Engineer: This site on a Pseudomonas phage tail protein combines a greasy patch with many acidic side chains. How does a small helical binder cover the first while accommodating all that charge?

The target sequence is MLDTNIHENLSTLTASQLAKLLVMRKGLEFGYTYSFTDDDGQDIDIDLAFLAAAPGDLLETMFDENEHDDAINEVRYEADAVSGIPEWCHYSWGRNYEVDVKAFILPDGRALAFCEMSGGGKHGEPDAYPWVEEAKFIRVSGKTERVIIEYQFEEIPEAPEAQP

The starting 72-residue minibinder is MSEKEEIQERIRRLRLAIIRRIIKAVLEGKPLSKAGRRFIRYVAEHPGETMFDPEFRALYERLQRLLRRRRR

Analyst: The structures and outcomes here are model predictions, and experiments might disagree. The binder's first helix lays Ile7, Ile11, Leu14 and Ile18 across a patch that includes the target's Phe36, Ile44, Phe50 and Leu58. Arginines on both binder helices meet the surrounding acids. Each variant is compared with the parent, the best design so far.

Engineer: How do you rate Ile7→Val, Leu14→Val and Tyr42→Met together?

Analyst: Most likely beneficial, and this becomes the parent. On the first helix, Val7 keeps the target's Ala49 but gives up Phe50, while Val14 loses only Met62. On the second, Met42 replaces tyrosine against the target's Asp57. Binder Arg10 and Arg20 gain contacts, so smaller side chains may let the helix settle differently, but no single edit can take credit.

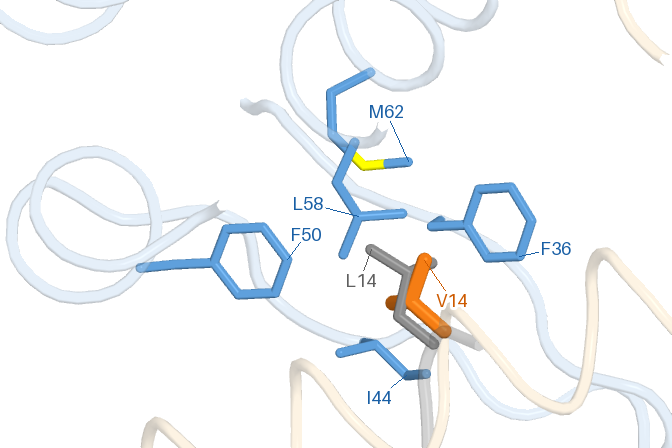
Leu14→Val beside target Phe36, Ile44, Phe50, Leu58 and Met62, with the old side chain gray, the new one orange and target residues blue. Here and below, any dashes link polar atoms that lie close in one sampled model; the description keeps to bonds found in a majority of the models.

Engineer: Does binding rise with Arg15→Asn, Lys24→Arg and Ala35→Asp?

Analyst: Yes, it is predicted to rise, and all three carry forward. Arg24 forms a salt bridge with the target's Asp39, where lysine had no steady partner. That may outweigh two apparent costs: Asn15 gives up a bridge to the target's Asp57, and Asp35 brings negative charge near its Asp64 and Glu65.

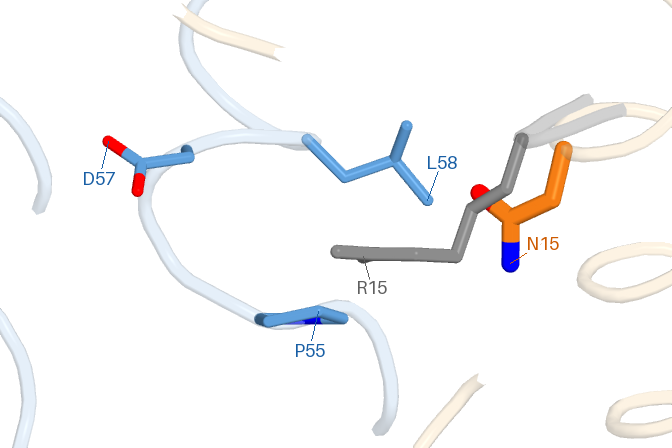
Arg15→Asn near target Pro55, Asp57 and Leu58.

Engineer: After Arg10→Leu, Ile18→Glu and Arg21→Gly, how well does it bind?

Analyst: Probably far less well, with no reliable placement. In the parent, Arg10 and Arg21 each combine hydrophobic packing, a hydrogen bond to target backbone and a salt bridge, to the target's Asp47 and Glu65 respectively. Neither replacement offers those polar interactions, and Glu18 would put charge where isoleucine touches the target's Phe36.

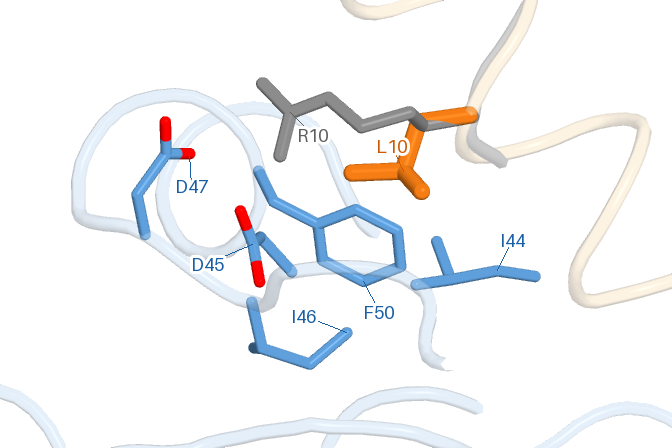
Arg10→Leu overlaid on the parent's pose, near target Ile44, Asp45, Asp47 and Phe50.

Engineer: Rank Val7→Ile, Ala17→Thr and Arg20→Pro against the parent.

Analyst: The parent is predicted to bind far more strongly, and the variant's pose is uncertain. The starting design accommodates Ile7, so I suspect the others. Proline can break the first helix where Arg20 touches the target's Asp39, and threonine adds bulk where Ala17 fits against its Phe36 and Asp38.

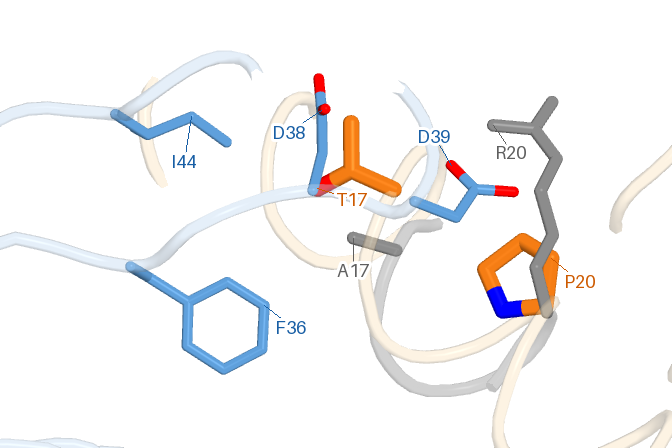
Ala17→Thr and Arg20→Pro overlaid on the parent's pose, near target Phe36, Asp38 and Asp39.

Engineer: Your rating for Ile18→Val, Arg20→Lys and Met42→Trp?

Analyst: Harmful, most likely. Val18 still touches the target's Phe36, and Lys20 even forms a salt bridge with its Asp39. However, Trp42 loses methionine's contact with the target's Asp57, and binder Arg38 stops packing against Glu60. The bulky ring may suit this acidic edge poorly.

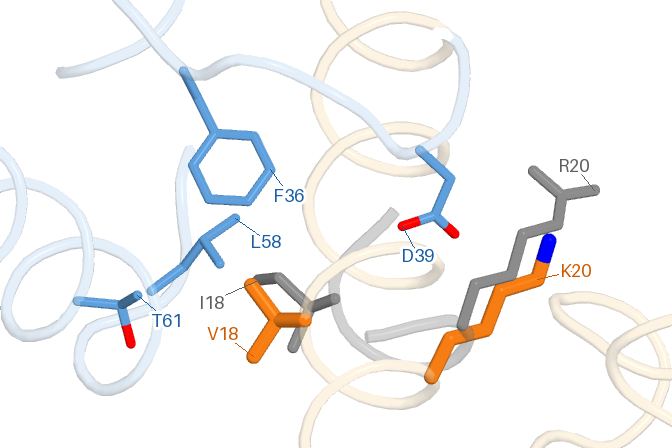
Ile18→Val and Arg20→Lys near target Phe36, Asp39, Leu58 and Thr61.

Engineer: Do Arg13→Phe and Asn15→Ile raise binding?

Analyst: No, predicted binding falls sharply, and no dependable pose emerges. The parent's Arg13 rests on the target's Ile44 while pairing with its Asp38, and phenylalanine could supply only the packing. Asn15 merely grazes the target's Leu58, so there is little contact to lose there.

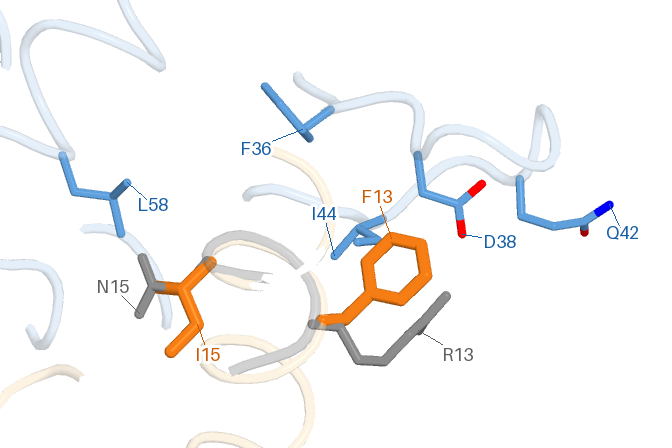
Arg13→Phe and Asn15→Ile overlaid on the parent's pose, near target Asp38, Ile44 and Leu58.

Engineer: How well does it bind with Val14→Met and Arg21→Phe?

Analyst: Probably much less well, and its placement is unresolved. Methionine remains hydrophobic but is longer than the valine facing the target's Phe36, Ile44 and Phe50. Phe21 cannot reproduce arginine's hydrogen bond to the target's Thr37 backbone or its bridge to Glu65, which seems the likelier problem.

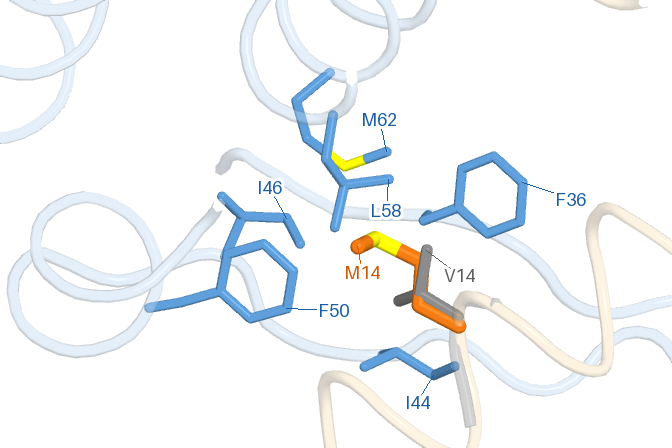
Val14→Met overlaid on the parent's pose, among target Phe36, Ile44, Phe50 and Leu58.

Engineer: Which is stronger, the parent or Arg13→Leu with Ala17→Gln?

Analyst: The parent, by a wide predicted margin. Leu13 keeps the target's Ile44 but loses the Asp38 bridge. Gln17 trades alanine's packing for a hydrogen bond to the target's Thr37 backbone, while binder Arg21 shifts its own bond to Ser35. Binder Arg20 and Arg24 both leave Asp39, so one new bond appears to displace a larger network.

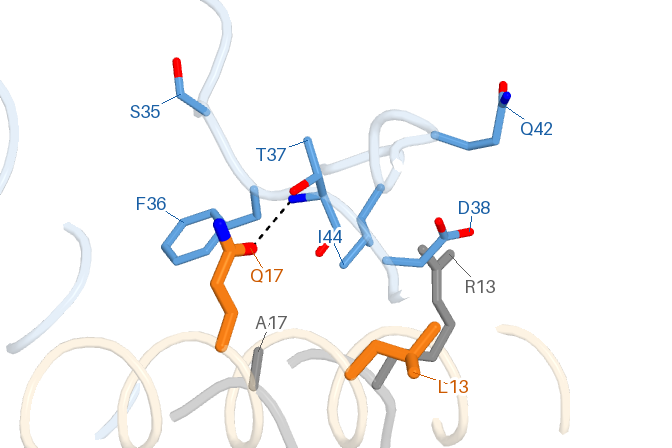
Ala17→Gln and Arg13→Leu near target Ser35, Thr37, Asp38 and Ile44.

Engineer: Rate Val7→Ala, Asn15→Asp and Arg24→Trp.

Analyst: Most likely very harmful, with no trustworthy pose. Ala7 offers the target's Ala49 less surface, Asp15 adds an acid near its Asp57, and Trp24 removes the bridge to its Asp39. Making the binder more negative plausibly hurts at such an acidic site.

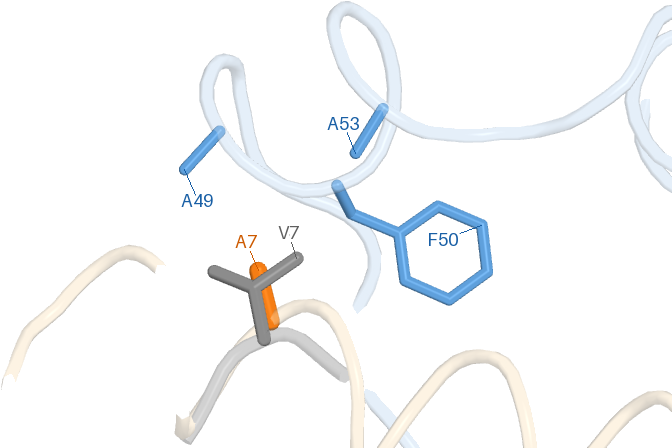
Val7→Ala near target Ala49, Phe50 and Ala53.

Engineer: Is binding higher after Val14→Leu, Asp35→Asn and Met42→Tyr?

Analyst: No, it stays about flat in the prediction, and the parent is kept. Leu14 extends to the target's Leu58 and Met62, Asn35 removes the charge clash near its Asp64, and Tyr42 adds Pro55. Meanwhile, binder Arg20 loses Asp39 and binder Arg38 loses its hydrogen bond to Thr61. Gains and losses may cancel.

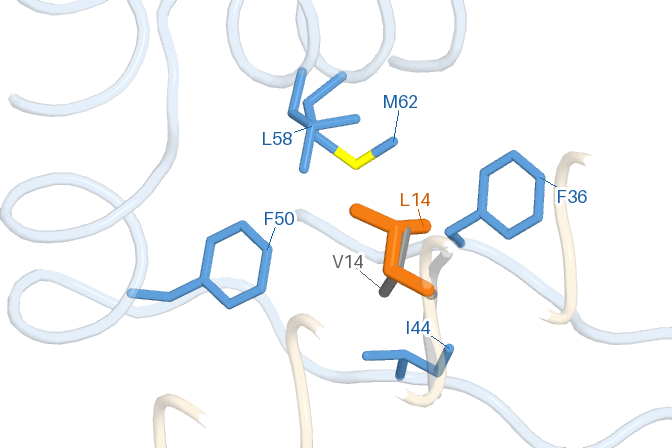
Val14→Leu among target Phe36, Ile44, Phe50, Leu58 and Met62.

Engineer: What is binding like after Arg10→Lys, Ile18→Tyr and Arg21→Leu?

Analyst: Probably far weaker, and the binder docks differently. Lys10 pairs with the target's Glu8 instead of Asp47. Tyr18 moves from the target's Phe36 to Pro55, Asp57 and Leu58, and Leu21 makes only packing contacts. Both arginines' bonds to target backbone are gone, suggesting that they help set the helix's position.

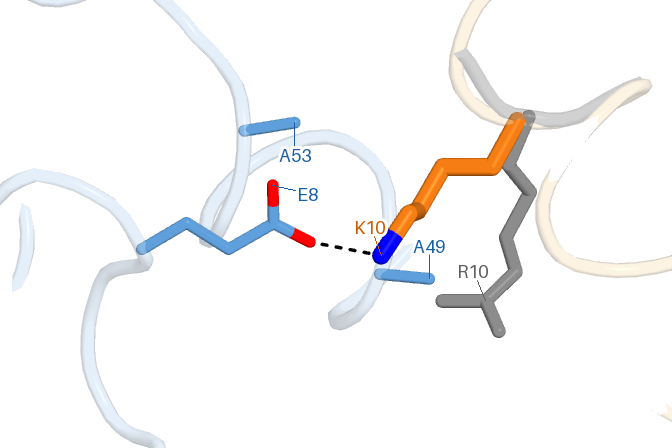
Arg10→Lys near target Glu8, Ala49 and Ala53, with the parent overlaid on the variant's pose.

Engineer: How does the variant with Val14→Lys, Asp35→Ile and Arg38→Asp rank?

Analyst: The parent looks far stronger, and the variant cannot be placed confidently. Lys14 would bury a charge in the hydrophobic patch. Binder Asp38 would face the target's Glu60 and Asp64, both arginine's former salt-bridge partners. Either could overwhelm any relief from removing the binder's acid at 35.

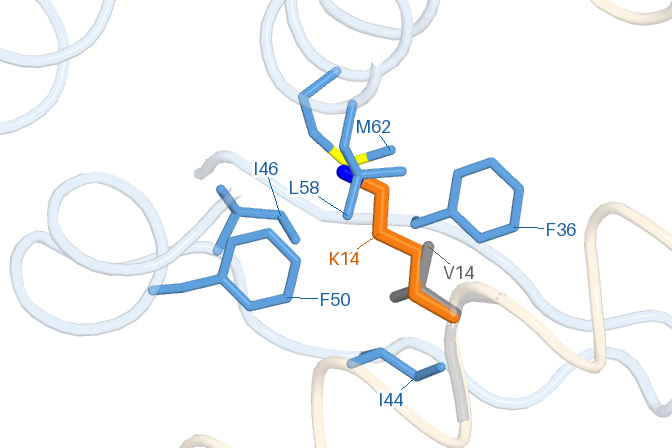
Val14→Lys overlaid on the parent's pose, among target Phe36, Ile44, Phe50 and Leu58.

Engineer: What rating do Val14→Gln and Arg21→Tyr get?

Analyst: Strongly harmful, most likely, with the pose left in doubt. Glutamine brings a polar amide to the hydrophobic surface that valine covers. Tyrosine can donate a hydrogen bond, but lacks arginine's charge for the target's Glu65. Their effects cannot be separated.

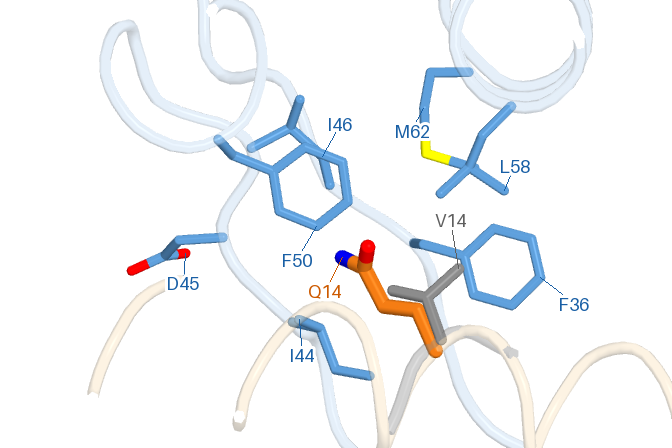
Val14→Gln overlaid on the parent's pose, among target Phe36, Ile44, Phe50 and Leu58.

Engineer: Does binding go up with Val14→Asp, Arg20→Lys and Arg41→Tyr?

Analyst: No, it is expected to drop steeply, and no convincing pose appears. Asp14 would have to shed water against the target's phenylalanines, and Tyr41 removes a second-helix salt bridge to its Asp57. Lys20 preserves charge and pairs with the target's Asp39 in an earlier variant, making it the weakest suspect.

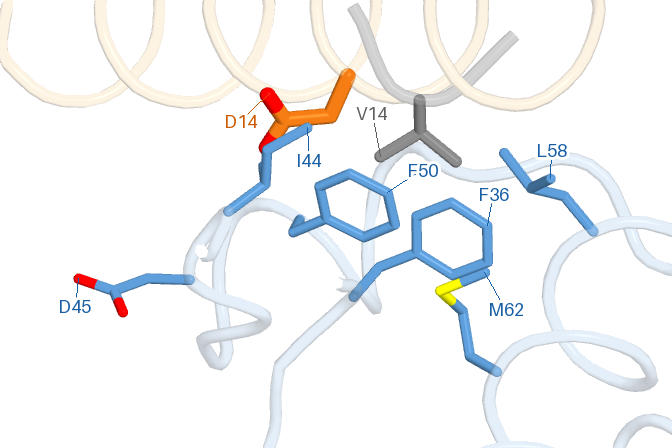
Val14→Asp overlaid on the parent's pose, among target Phe36, Ile44, Phe50 and Leu58.

Engineer: How well does it bind after Val7→Leu and Arg24→Thr?

Analyst: Probably far less well. Leu7 adds the target's Phe50 to its Ala49 contact, but binder Ile11 loses Ala53, and Thr24 cannot keep the bridge to Asp39. That bridge may matter, although earlier designs dock without it, so the contacts do not fully explain a drop this large.

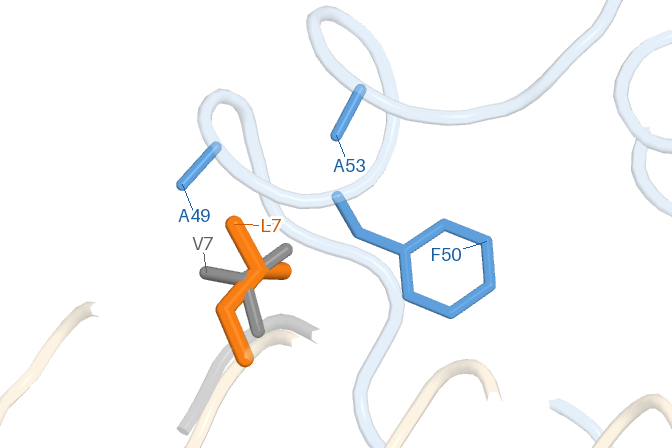
Val7→Leu near target Ala49, Phe50 and Ala53.

Engineer: Rank Arg38→Gln with Arg41→Trp against the parent.

Analyst: The parent is predicted to be stronger. Binder Arg38 bridges to the target's Glu60 and Asp64, and Arg41 to its Asp57, whereas neither replacement holds a steady contact. This acidic target helix seems to favor positive partners.

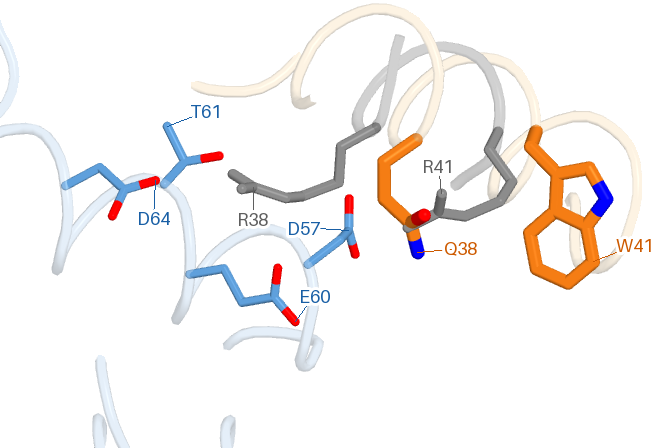
Arg38→Gln and Arg41→Trp near target Asp57, Glu60, Thr61 and Asp64.

Engineer: How would you rate Arg20→Tyr and Asp35→Lys?

Analyst: Most likely harmful. Lys35 turns repulsion into a salt bridge with the target's Asp64, but Tyr20 only brushes its Asp39. Binder Arg38 also loses its packing on Glu60 and its hydrogen bond to Thr61. The new charge pair apparently fails to repay those losses.

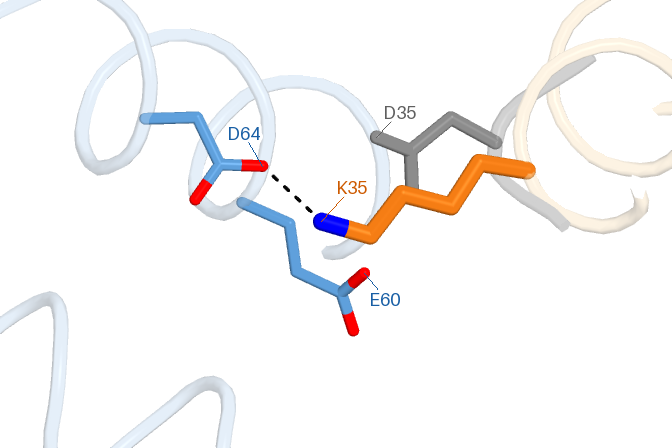
Asp35→Lys near target Glu60 and Asp64, with the parent overlaid on the variant's pose.

Engineer: Does binding rise after Met42→Arg and Thr50→Val?

Analyst: Yes, it is predicted to rise, and both edits are kept. Arg42 retains methionine's packing against the target's Asp57, adds a salt bridge to it and reaches Pro55. Binder position 50, in a loop, has no steady target contact before or after. Arginine is therefore the likelier cause, though it is not isolated, and binder Ile18 loses its Phe36 contact.

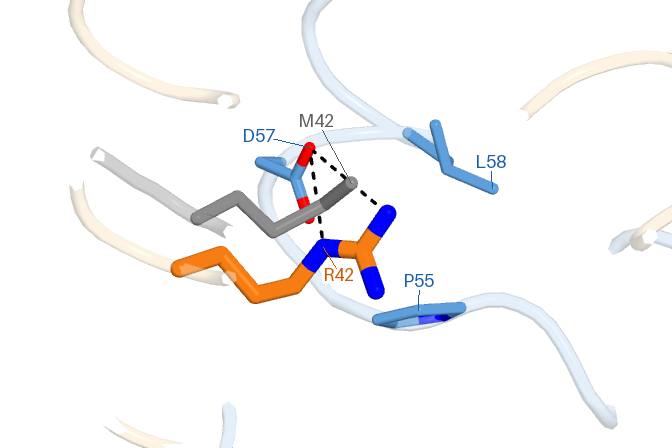
Met42→Arg near target Pro55, Asp57 and Leu58.

Engineer: Which design is best overall?

Analyst: That variant, which has a confidently modelled interface and is predicted to bind far better than the start. It carries Val7, Val14, Asn15, Arg24, Asp35, Arg42 and Val50.

Its sequence is MSEKEEVQERIRRVNLAIIRRIIRAVLEGKPLSKDGRRFIRRVAEHPGEVMFDPEFRALYERLQRLLRRRRR

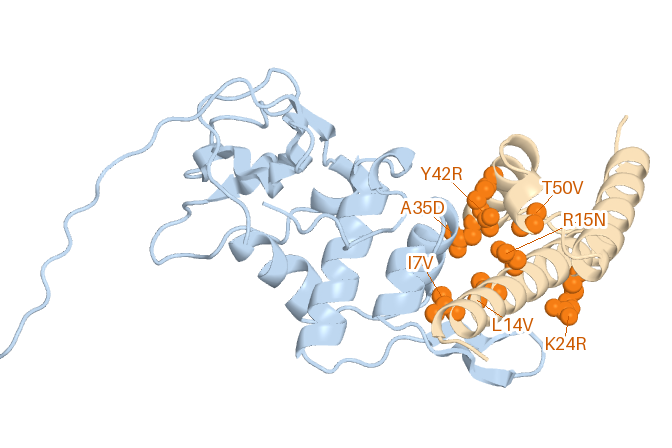
The final complex, with the target pale blue, the binder pale orange and side chains that differ from the start as orange spheres.

Engineer: What does this target want from a binder?

Analyst: The predictions favor a compact hydrophobic center ringed by arginines. Binder Val7, Ile11, Val14 and Ala17 cover the target's Ala49, Phe50, Ile44 and Phe36, with leucine also tolerated at 14. Binder Arg10 and Arg21 combine packing, backbone hydrogen bonds and salt bridges, while Arg13 rests on Ile44. Farther out, binder Arg24, Arg38 and Arg42 pair with the target's Asp39, Glu60 and Asp57.

Because the edits come in groups, each preference is an inference. Even so, the predictions argue against polar or charged side chains at binder position 14, extra bulk at 17, proline within the first helix, and trading the interface arginines for uncharged or acidic residues.